# Side-chain replacements in a minibinder against the flagellar secretion chaperone FliS

The site on the betaproteobacterial flagellar secretion chaperone FliS poses a mixed chemical problem. Its helices present aliphatic and aromatic side chains next to charged groups and loop backbone, so a binder must cover nonpolar surface without stranding polar atoms away from water. The starting design is a three-helix minibinder of 65 residues. All structures and outcomes here are computed, and none comes from a measurement.

Target: MFSSRNYSPAGVYAELGRDSDVRSADPHRLIVLLFEGAESAIAIARVHAEQGNVAERGSHISKAIDIIANGLKASLDQQQGGELAIRLAALYDYMVSRLLWANMKNDIPTMDEVHGLLSEIHDAWNQIEPGKQQTR

Starting binder: SLSRDELAQQLRHEFMKNFAKIEDKEEQKEFVEEWIEFLDERFSSDRTEAEKKFMRVAKIVLDLL

Each round makes replacements in the best binder so far, called the baseline, and is judged against it.

Round 1. The replacements are arginine 12 to glutamine and histidine 13 to serine, in helix 1. Arg12 grazes target Ala74, Asp77 and Gln78, and His13 hydrogen-bonds to that same glutamine. If both are applied, binding is predicted to go up, and the pair is kept. Gln12 rests against target Gln78, which Ser13 engages through a backbone hydrogen bond. Elsewhere, binder Phe19 reaches target Leu33 and binder Arg42 hydrogen-bonds to target Tyr13. The smaller side chains may let the helix settle better, though neither can be credited alone.

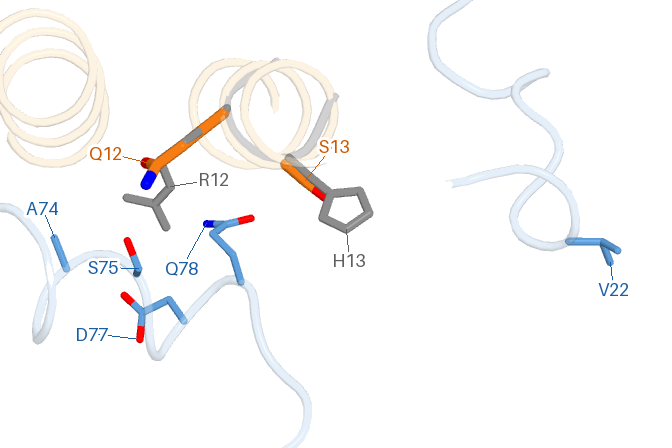
Arginine 12 to glutamine and histidine 13 to serine near target Ala74, Asp77 and Gln78, with old side chains gray, new ones orange and target residues blue. Each close-up shows one of several predicted models, with close polar atoms joined by dashes; the text goes by what most predictions agree on, which may be fewer bonds.

Round 2. The replacement is alanine 20 to serine, near the end of helix 1. Ala20 touches target Pro27 and makes a backbone hydrogen bond to target Arg29. The change is predicted to favor complex formation and joins the baseline. Ser20 keeps those contacts, lies against target Arg29 and hydrogen-bonds to the backbone of target Pro27, Arg29 and Leu30. Its hydroxyl probably satisfies backbone groups left unpaired where a target helix begins.

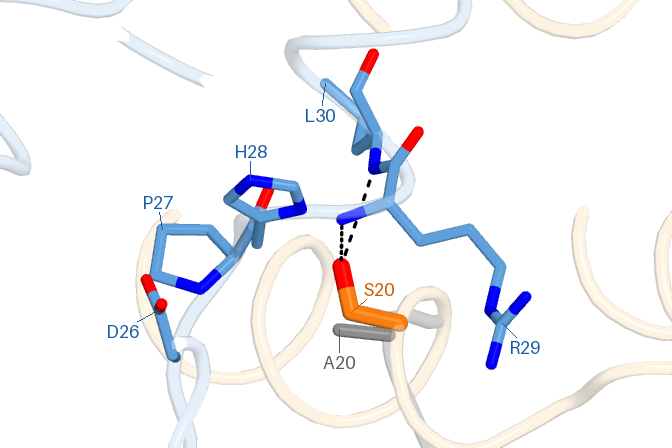
Alanine 20 to serine, with target Pro27, Arg29 and Leu30.

Round 3. The replacements are glutamine 9 to arginine and lysine 21 to valine, in helix 1. Gln9 only skims target Gln78, while Lys21 lies against target Tyr7 and Ala25. The variant is modelled as a better binder than the baseline, and both changes are carried forward. Arg9 stays marginal, Val21 retains only target Tyr7, and binder Lys17 gains target Asp26. A compact nonpolar group may suit the tyrosine ring, but the two effects are not separated.

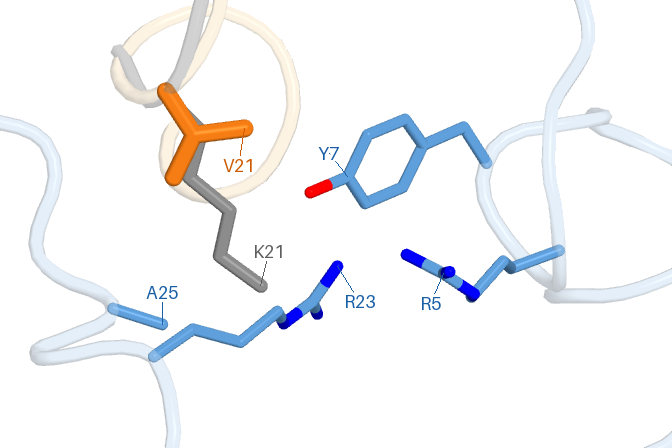
Lysine 21 to valine, with target Tyr7 and Ala25.

Round 4. The replacement is glutamate 34 to tyrosine, in helix 2, where Glu34 contacts target Pro9. The binder bearing it is expected to stick less well than the baseline, which stands. Tyr34 touches the same proline and adds no partner. The contacts do not explain the decline, although losing a helix-friendly, charged residue may matter.

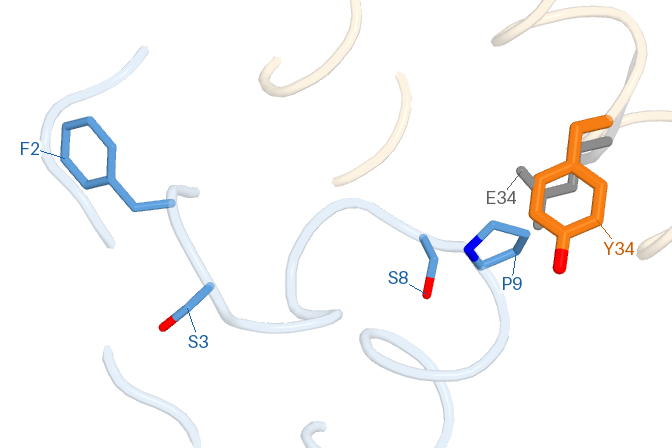
Glutamate 34 to tyrosine, with target Ser8 and Pro9.

Round 5. The replacements are leucine 11 to glutamate in helix 1 and isoleucine 60 to leucine in helix 3. Leu11 covers target Tyr13 and Leu16, and Ile60 meets target Asp66, Ile67 and Asn70. If these are applied, predicted binding falls sharply, so neither is kept. Leu60 has the same partners, whereas Glu11 hydrogen-bonds to target Tyr13 but leaves Leu16. Binder Leu7 loses both of those residues, and binder Phe38 loses target Ala10. A charge intruding on a nonpolar cluster is the likelier cause, though it is not tested alone.

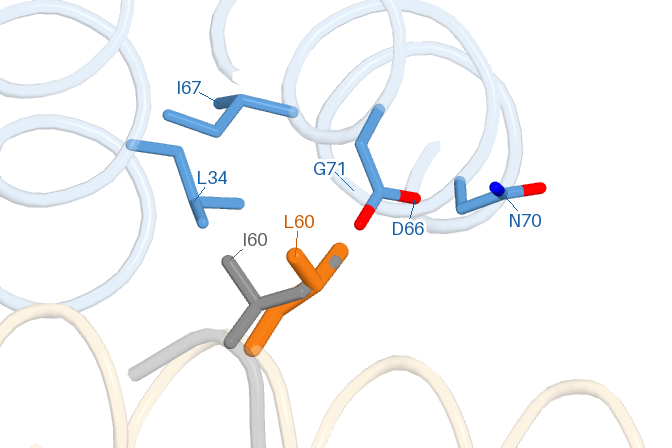
Isoleucine 60 to leucine, with target Asp66, Ile67 and Asn70.

Round 6. The replacements are glutamine 10 to glycine in helix 1 and glutamate 34 to aspartate in helix 2. Gln10 contacts target Leu16, and Glu34 target Pro9. The pair is predicted to disfavor complex formation and is dropped. Both new residues scarcely reach their partners. Shorter side chains, and the lower helix propensity of glycine and aspartate, could each contribute.

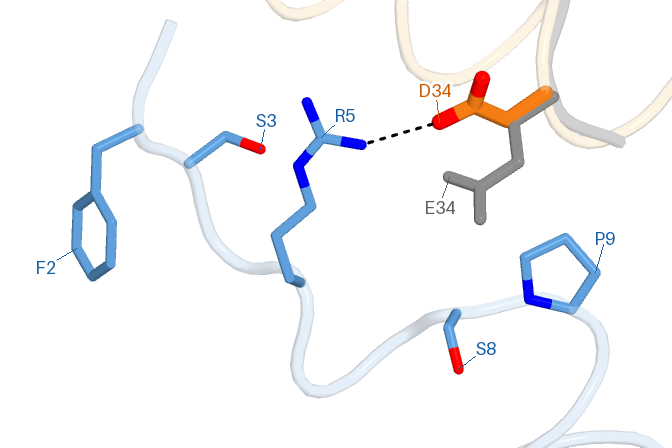
Glutamate 34 to aspartate, with target Arg5, Ser8 and Pro9.

Round 7. The replacements are lysine 17 to asparagine in helix 1 and phenylalanine 38 to leucine in helix 2. Lys17 lies along target Ala25 and Asp26, and Phe38 spans target Pro9, Ala10 and Tyr13. The variant is computed to be a worse binder than the baseline and is set aside. Asn17 keeps its partners and adds a hydrogen bond to the backbone of target Ala25, while Leu38 loses target Ala10. The ring's broader coverage may be worth more than the new bond, although the lost lysine charge could also count.

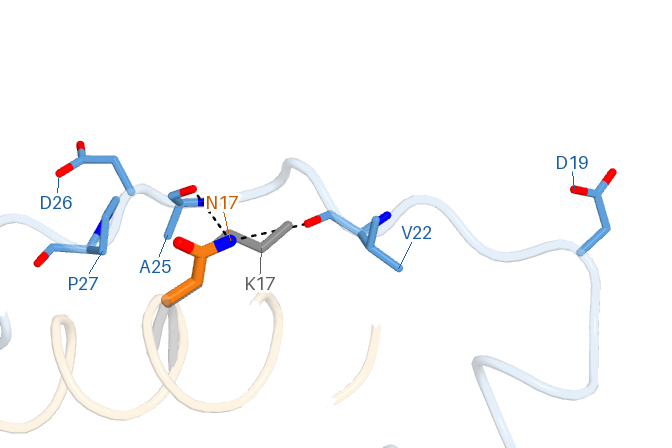
Lysine 17 to asparagine, with target Ala25 and Asp26.

Round 8. Phenylalanine 38 to leucine is now paired with valine 61 to lysine in helix 3. Phe38 covers target Pro9, Ala10 and Tyr13, and Val61 touches target Leu30. The binder bearing both is predicted to stick far worse than the baseline and is discarded. It has no reliable placement from which to read contacts. Since Leu38 accompanies a milder loss in round 7, suspicion falls on the lysine charge beside target Leu30.

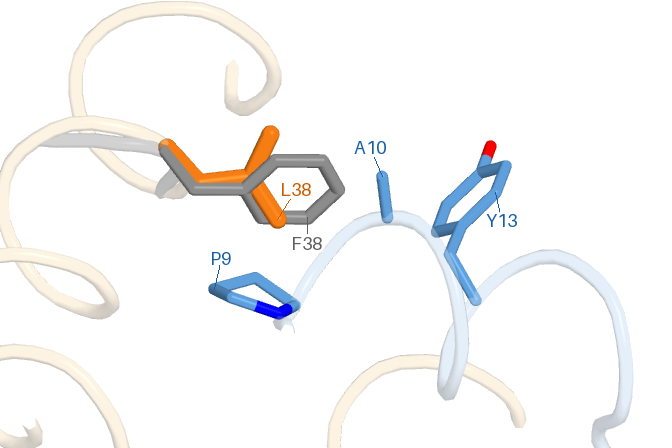
Phenylalanine 38 to leucine, with the variant laid onto the earlier design's pose beside target Pro9, Ala10 and Tyr13.

Round 9. The replacement is asparagine 18 to aspartate, in helix 1. Asn18 touches target Tyr7 and hydrogen-bonds to target Arg23. If it is applied, binding is expected to stay about flat, and the baseline is retained. Asp18 keeps the tyrosine contact and forms a salt bridge with the arginine. The cost of stripping water from the charges may offset their attraction.

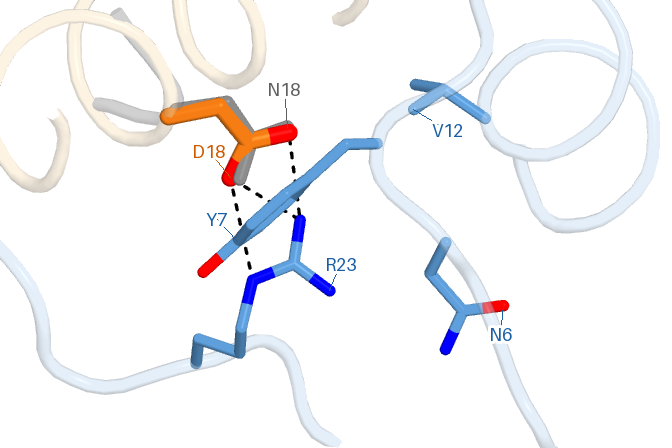
Asparagine 18 to aspartate, with target Tyr7 and Arg23.

Round 10. The replacements are methionine 16 to glutamine and serine 20 to asparagine, in helix 1. Met16 contacts target Pro27, Leu30 and Ser75, and Ser20 bonds to the backbone of target Pro27, Arg29 and Leu30. The pair is predicted to leave complex formation essentially unaffected and is not adopted. Asn20 preserves those bonds and adds target Ser24 and Asp26, while Gln16 retains only target Leu30. Binder Gln12 and Val57 gain target Ala74, binder Lys17 loses its partners, and binder Phe19 trades target Leu33 for Arg29. Gains and losses plausibly cancel.

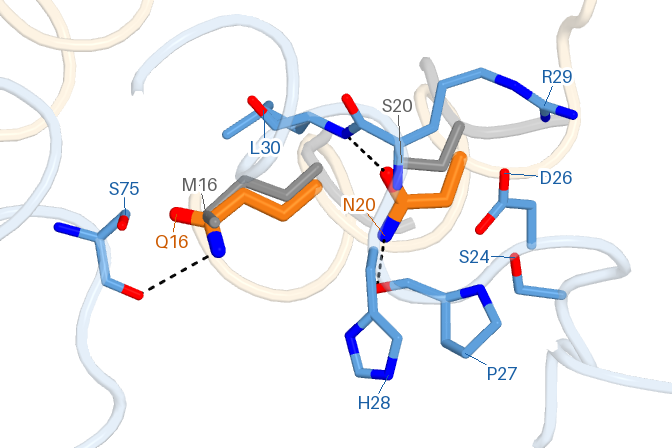
Serine 20 to asparagine and methionine 16 to glutamine, with target Pro27, Arg29, Leu30 and Ser75.

Round 11. The replacements are lysine 17 to tyrosine and glutamate 34 to tyrosine. Lys17 contacts target Ala25 and Asp26, and Glu34 target Pro9. The variant is modelled as a much worse binder than the baseline and is rejected. Tyr17 adds target Pro27, Tyr34 adds target Ser8, and binder Ile22 reaches target Tyr7, but binder Leu7 and Leu11 both lose target Leu16. The drop exceeds that for Tyr34 alone, suggesting that the second ring adds a penalty, perhaps by drawing helix 1 off that leucine.

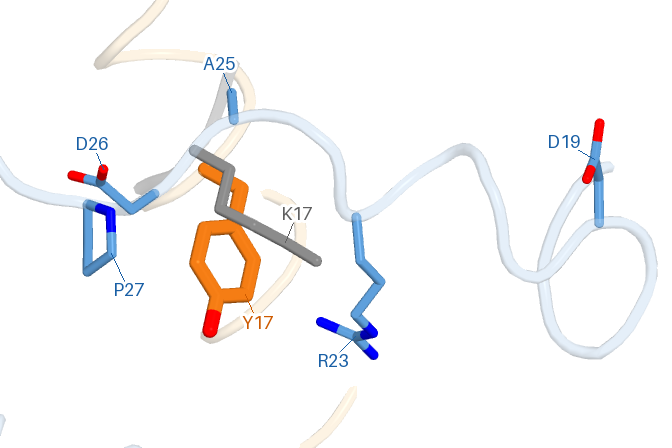
Lysine 17 to tyrosine, with target Ala25, Asp26 and Pro27.

Round 12. The replacements are tryptophan 35 to isoleucine in helix 2 and leucine 64 to valine in helix 3. Trp35 covers target Pro9 and Val12, and Leu64 sits among target Leu33, Leu34, Gly37 and Ile67. The binder bearing both is expected to stick far less well than the baseline, which remains. The binder shifts position: Ile35 meets target Leu16 instead, and Val64 keeps only target Leu33 and Ile67. Binder Leu7 and Leu11 lose target Leu16, and target Tyr13 exchanges binder Leu7 for Glu14. One or both large side chains probably hold the binder in register.

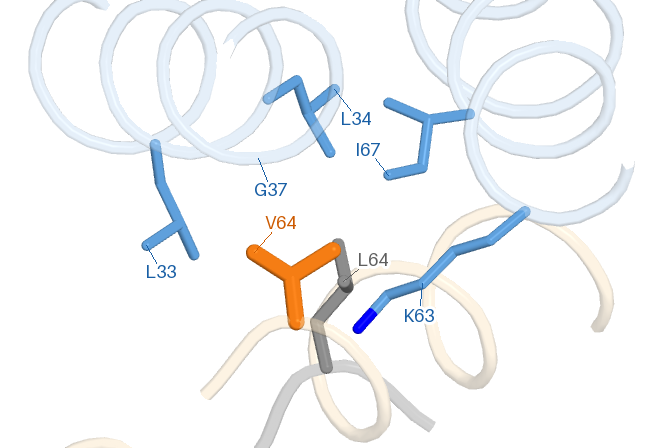
Leucine 64 to valine, with target Leu33, Leu34, Gly37 and Ile67.

Round 13. The replacements are leucine 7 to valine in helix 1 and isoleucine 60 to valine in helix 3. Leu7 touches target Tyr13 and Leu16, and Ile60 target Asp66, Ile67 and Asn70. If both are applied, predicted binding rises, and they enter the baseline. Val7 keeps its partners, and Val60 gives up only target Asp66. Binder Gln12 hydrogen-bonds to the backbone of target Ala74, which binder Val57 also touches. Binder Asp63 loses its salt bridge to target Lys63, and binder Leu64 loses target Gly37. Trimming bulk while staying nonpolar may ease the fit, though neither change is isolated.

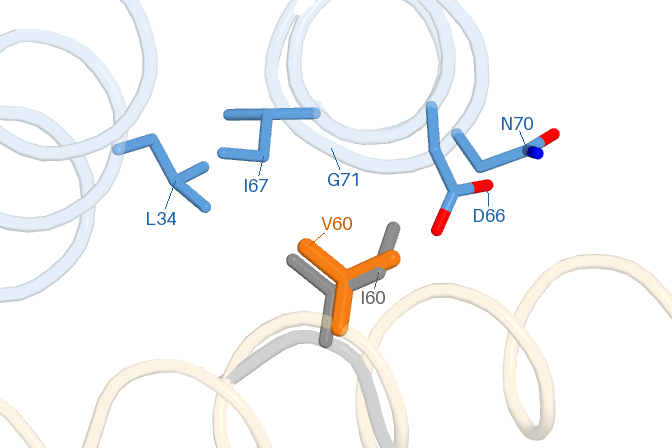
Isoleucine 60 to valine, with target Asp66, Ile67 and Asn70.

Round 14. The replacements are arginine 9 to histidine and serine 20 to tyrosine. Arg9 brushes target Gln79, while Ser20 bonds to the backbone of target Pro27, Arg29 and Leu30. The pair is predicted to strongly disfavor complex formation and is dropped. No dependable bound arrangement emerges. Position 9 is peripheral, so the likelier problem is a ring too large for a site that accepts alanine, serine and asparagine.

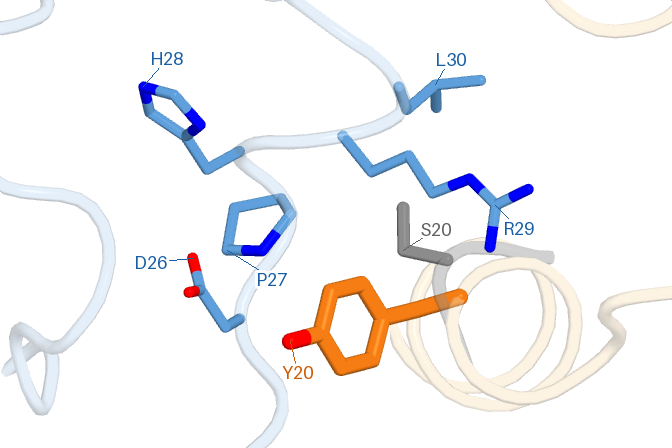
Serine 20 to tyrosine, with target Pro27, Arg29 and Leu30.

Round 15. The replacements are glutamate 14 to arginine and phenylalanine 19 to valine, in helix 1. Glu14 touches target Val12, and Phe19 covers target Leu30 and Leu33. The variant is computed to be a far worse binder than the baseline and is not kept. Its position on the target is too uncertain to assign contacts. The charge reversal, reduced coverage of the leucines, or both could be responsible.

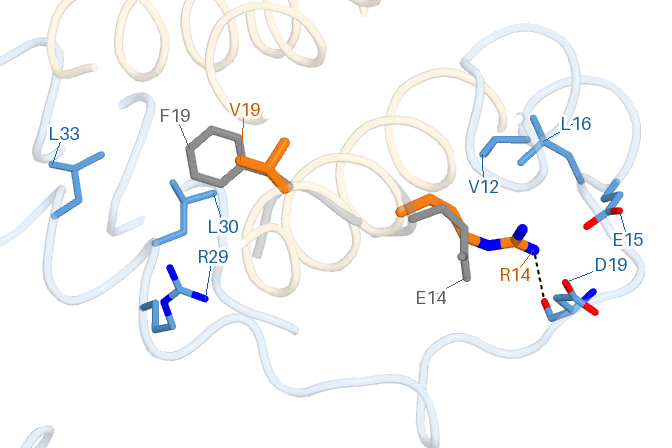
Glutamate 14 to arginine and phenylalanine 19 to valine, with target Val12, Leu30 and Leu33.

Round 16. The replacements are asparagine 18 to isoleucine in helix 1 and isoleucine 22 to tryptophan in the following loop. Asn18 touches target Tyr7, and Ile22 makes a backbone hydrogen bond to target Arg29. The binder bearing both is predicted to stick worse than the baseline, which is unchanged. Both new side chains lie against target Tyr7, and the bond from position 22 disappears. Accommodating the indole may displace the loop, although Ile18 could share the blame.

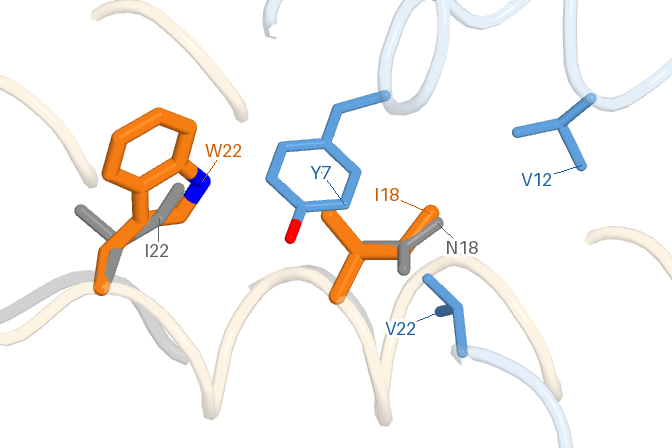
Asparagine 18 to isoleucine and isoleucine 22 to tryptophan, with target Tyr7, Val12 and Val22.

Round 17. The replacement is phenylalanine 19 to arginine, where Phe19 rests on target Leu30 and Leu33. If it is applied, binding is expected to go down steeply, so Phe19 stays. The variant cannot be placed on the target with confidence. Together with round 15, this suggests that these leucines need a large nonpolar partner and tolerate a charge poorly.

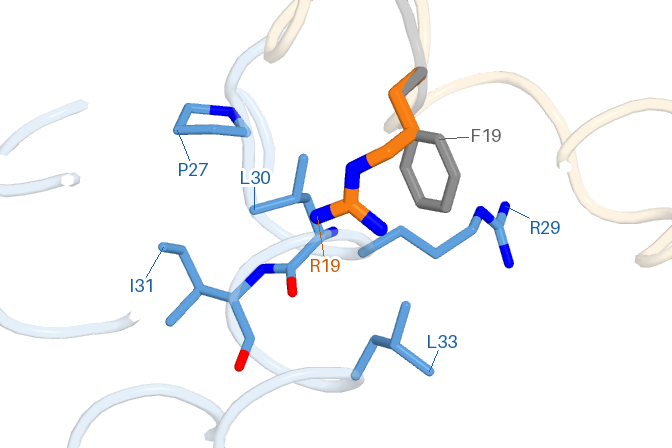
Phenylalanine 19 to arginine, with the variant laid onto the earlier design's pose beside target Arg29, Leu30 and Leu33.

The best design overall is that of round 13, which differs from the start by Val7, Arg9, Gln12, Ser13, Ser20, Val21 and Val60. It is predicted to bind far better than the starting design, and its interface is modelled with confidence.

Final binder: SLSRDEVARQLQSEFMKNFSVIEDKEEQKEFVEEWIEFLDERFSSDRTEAEKKFMRVAKVVLDLL

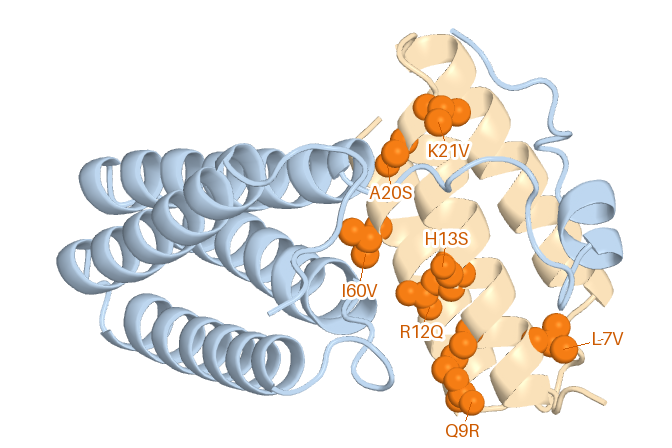
The whole final complex, with the target pale blue, the binder pale orange and side chains that differ from the start as orange spheres.

The predictions favor a binder that covers two nonpolar patches. On one, binder Phe15, Met16, Phe19, Val60, Val61 and Leu64 together cover target Leu30, Leu33, Leu34 and Ile67, with the clearest evidence for a large nonpolar residue at 19. On the other, aliphatic binder residues at 7 and 11 and aromatic ones at 35 and 38 cover target Pro9, Val12, Tyr13 and Leu16. Valine suffices at binder positions 7 and 60, whereas variants that shrink 19, 35, 38 or 64 fare worse, though always alongside a second change.

Among polar features, the predictions favor a small hydrogen-bonding side chain at binder position 20, facing the backbone of target Pro27, Arg29 and Leu30, and they favor keeping glutamate at binder position 34. The binder's Gln12 with Ser13, and Arg9 with Val21, are supported only as pairs. The predictions argue against charge at binder position 19 and, less directly, against charge at 11 and 61 or bulky rings at 17, 20 and 22. An added hydrogen bond or salt bridge is no assurance of better predicted binding, particularly when nonpolar contact is lost with it.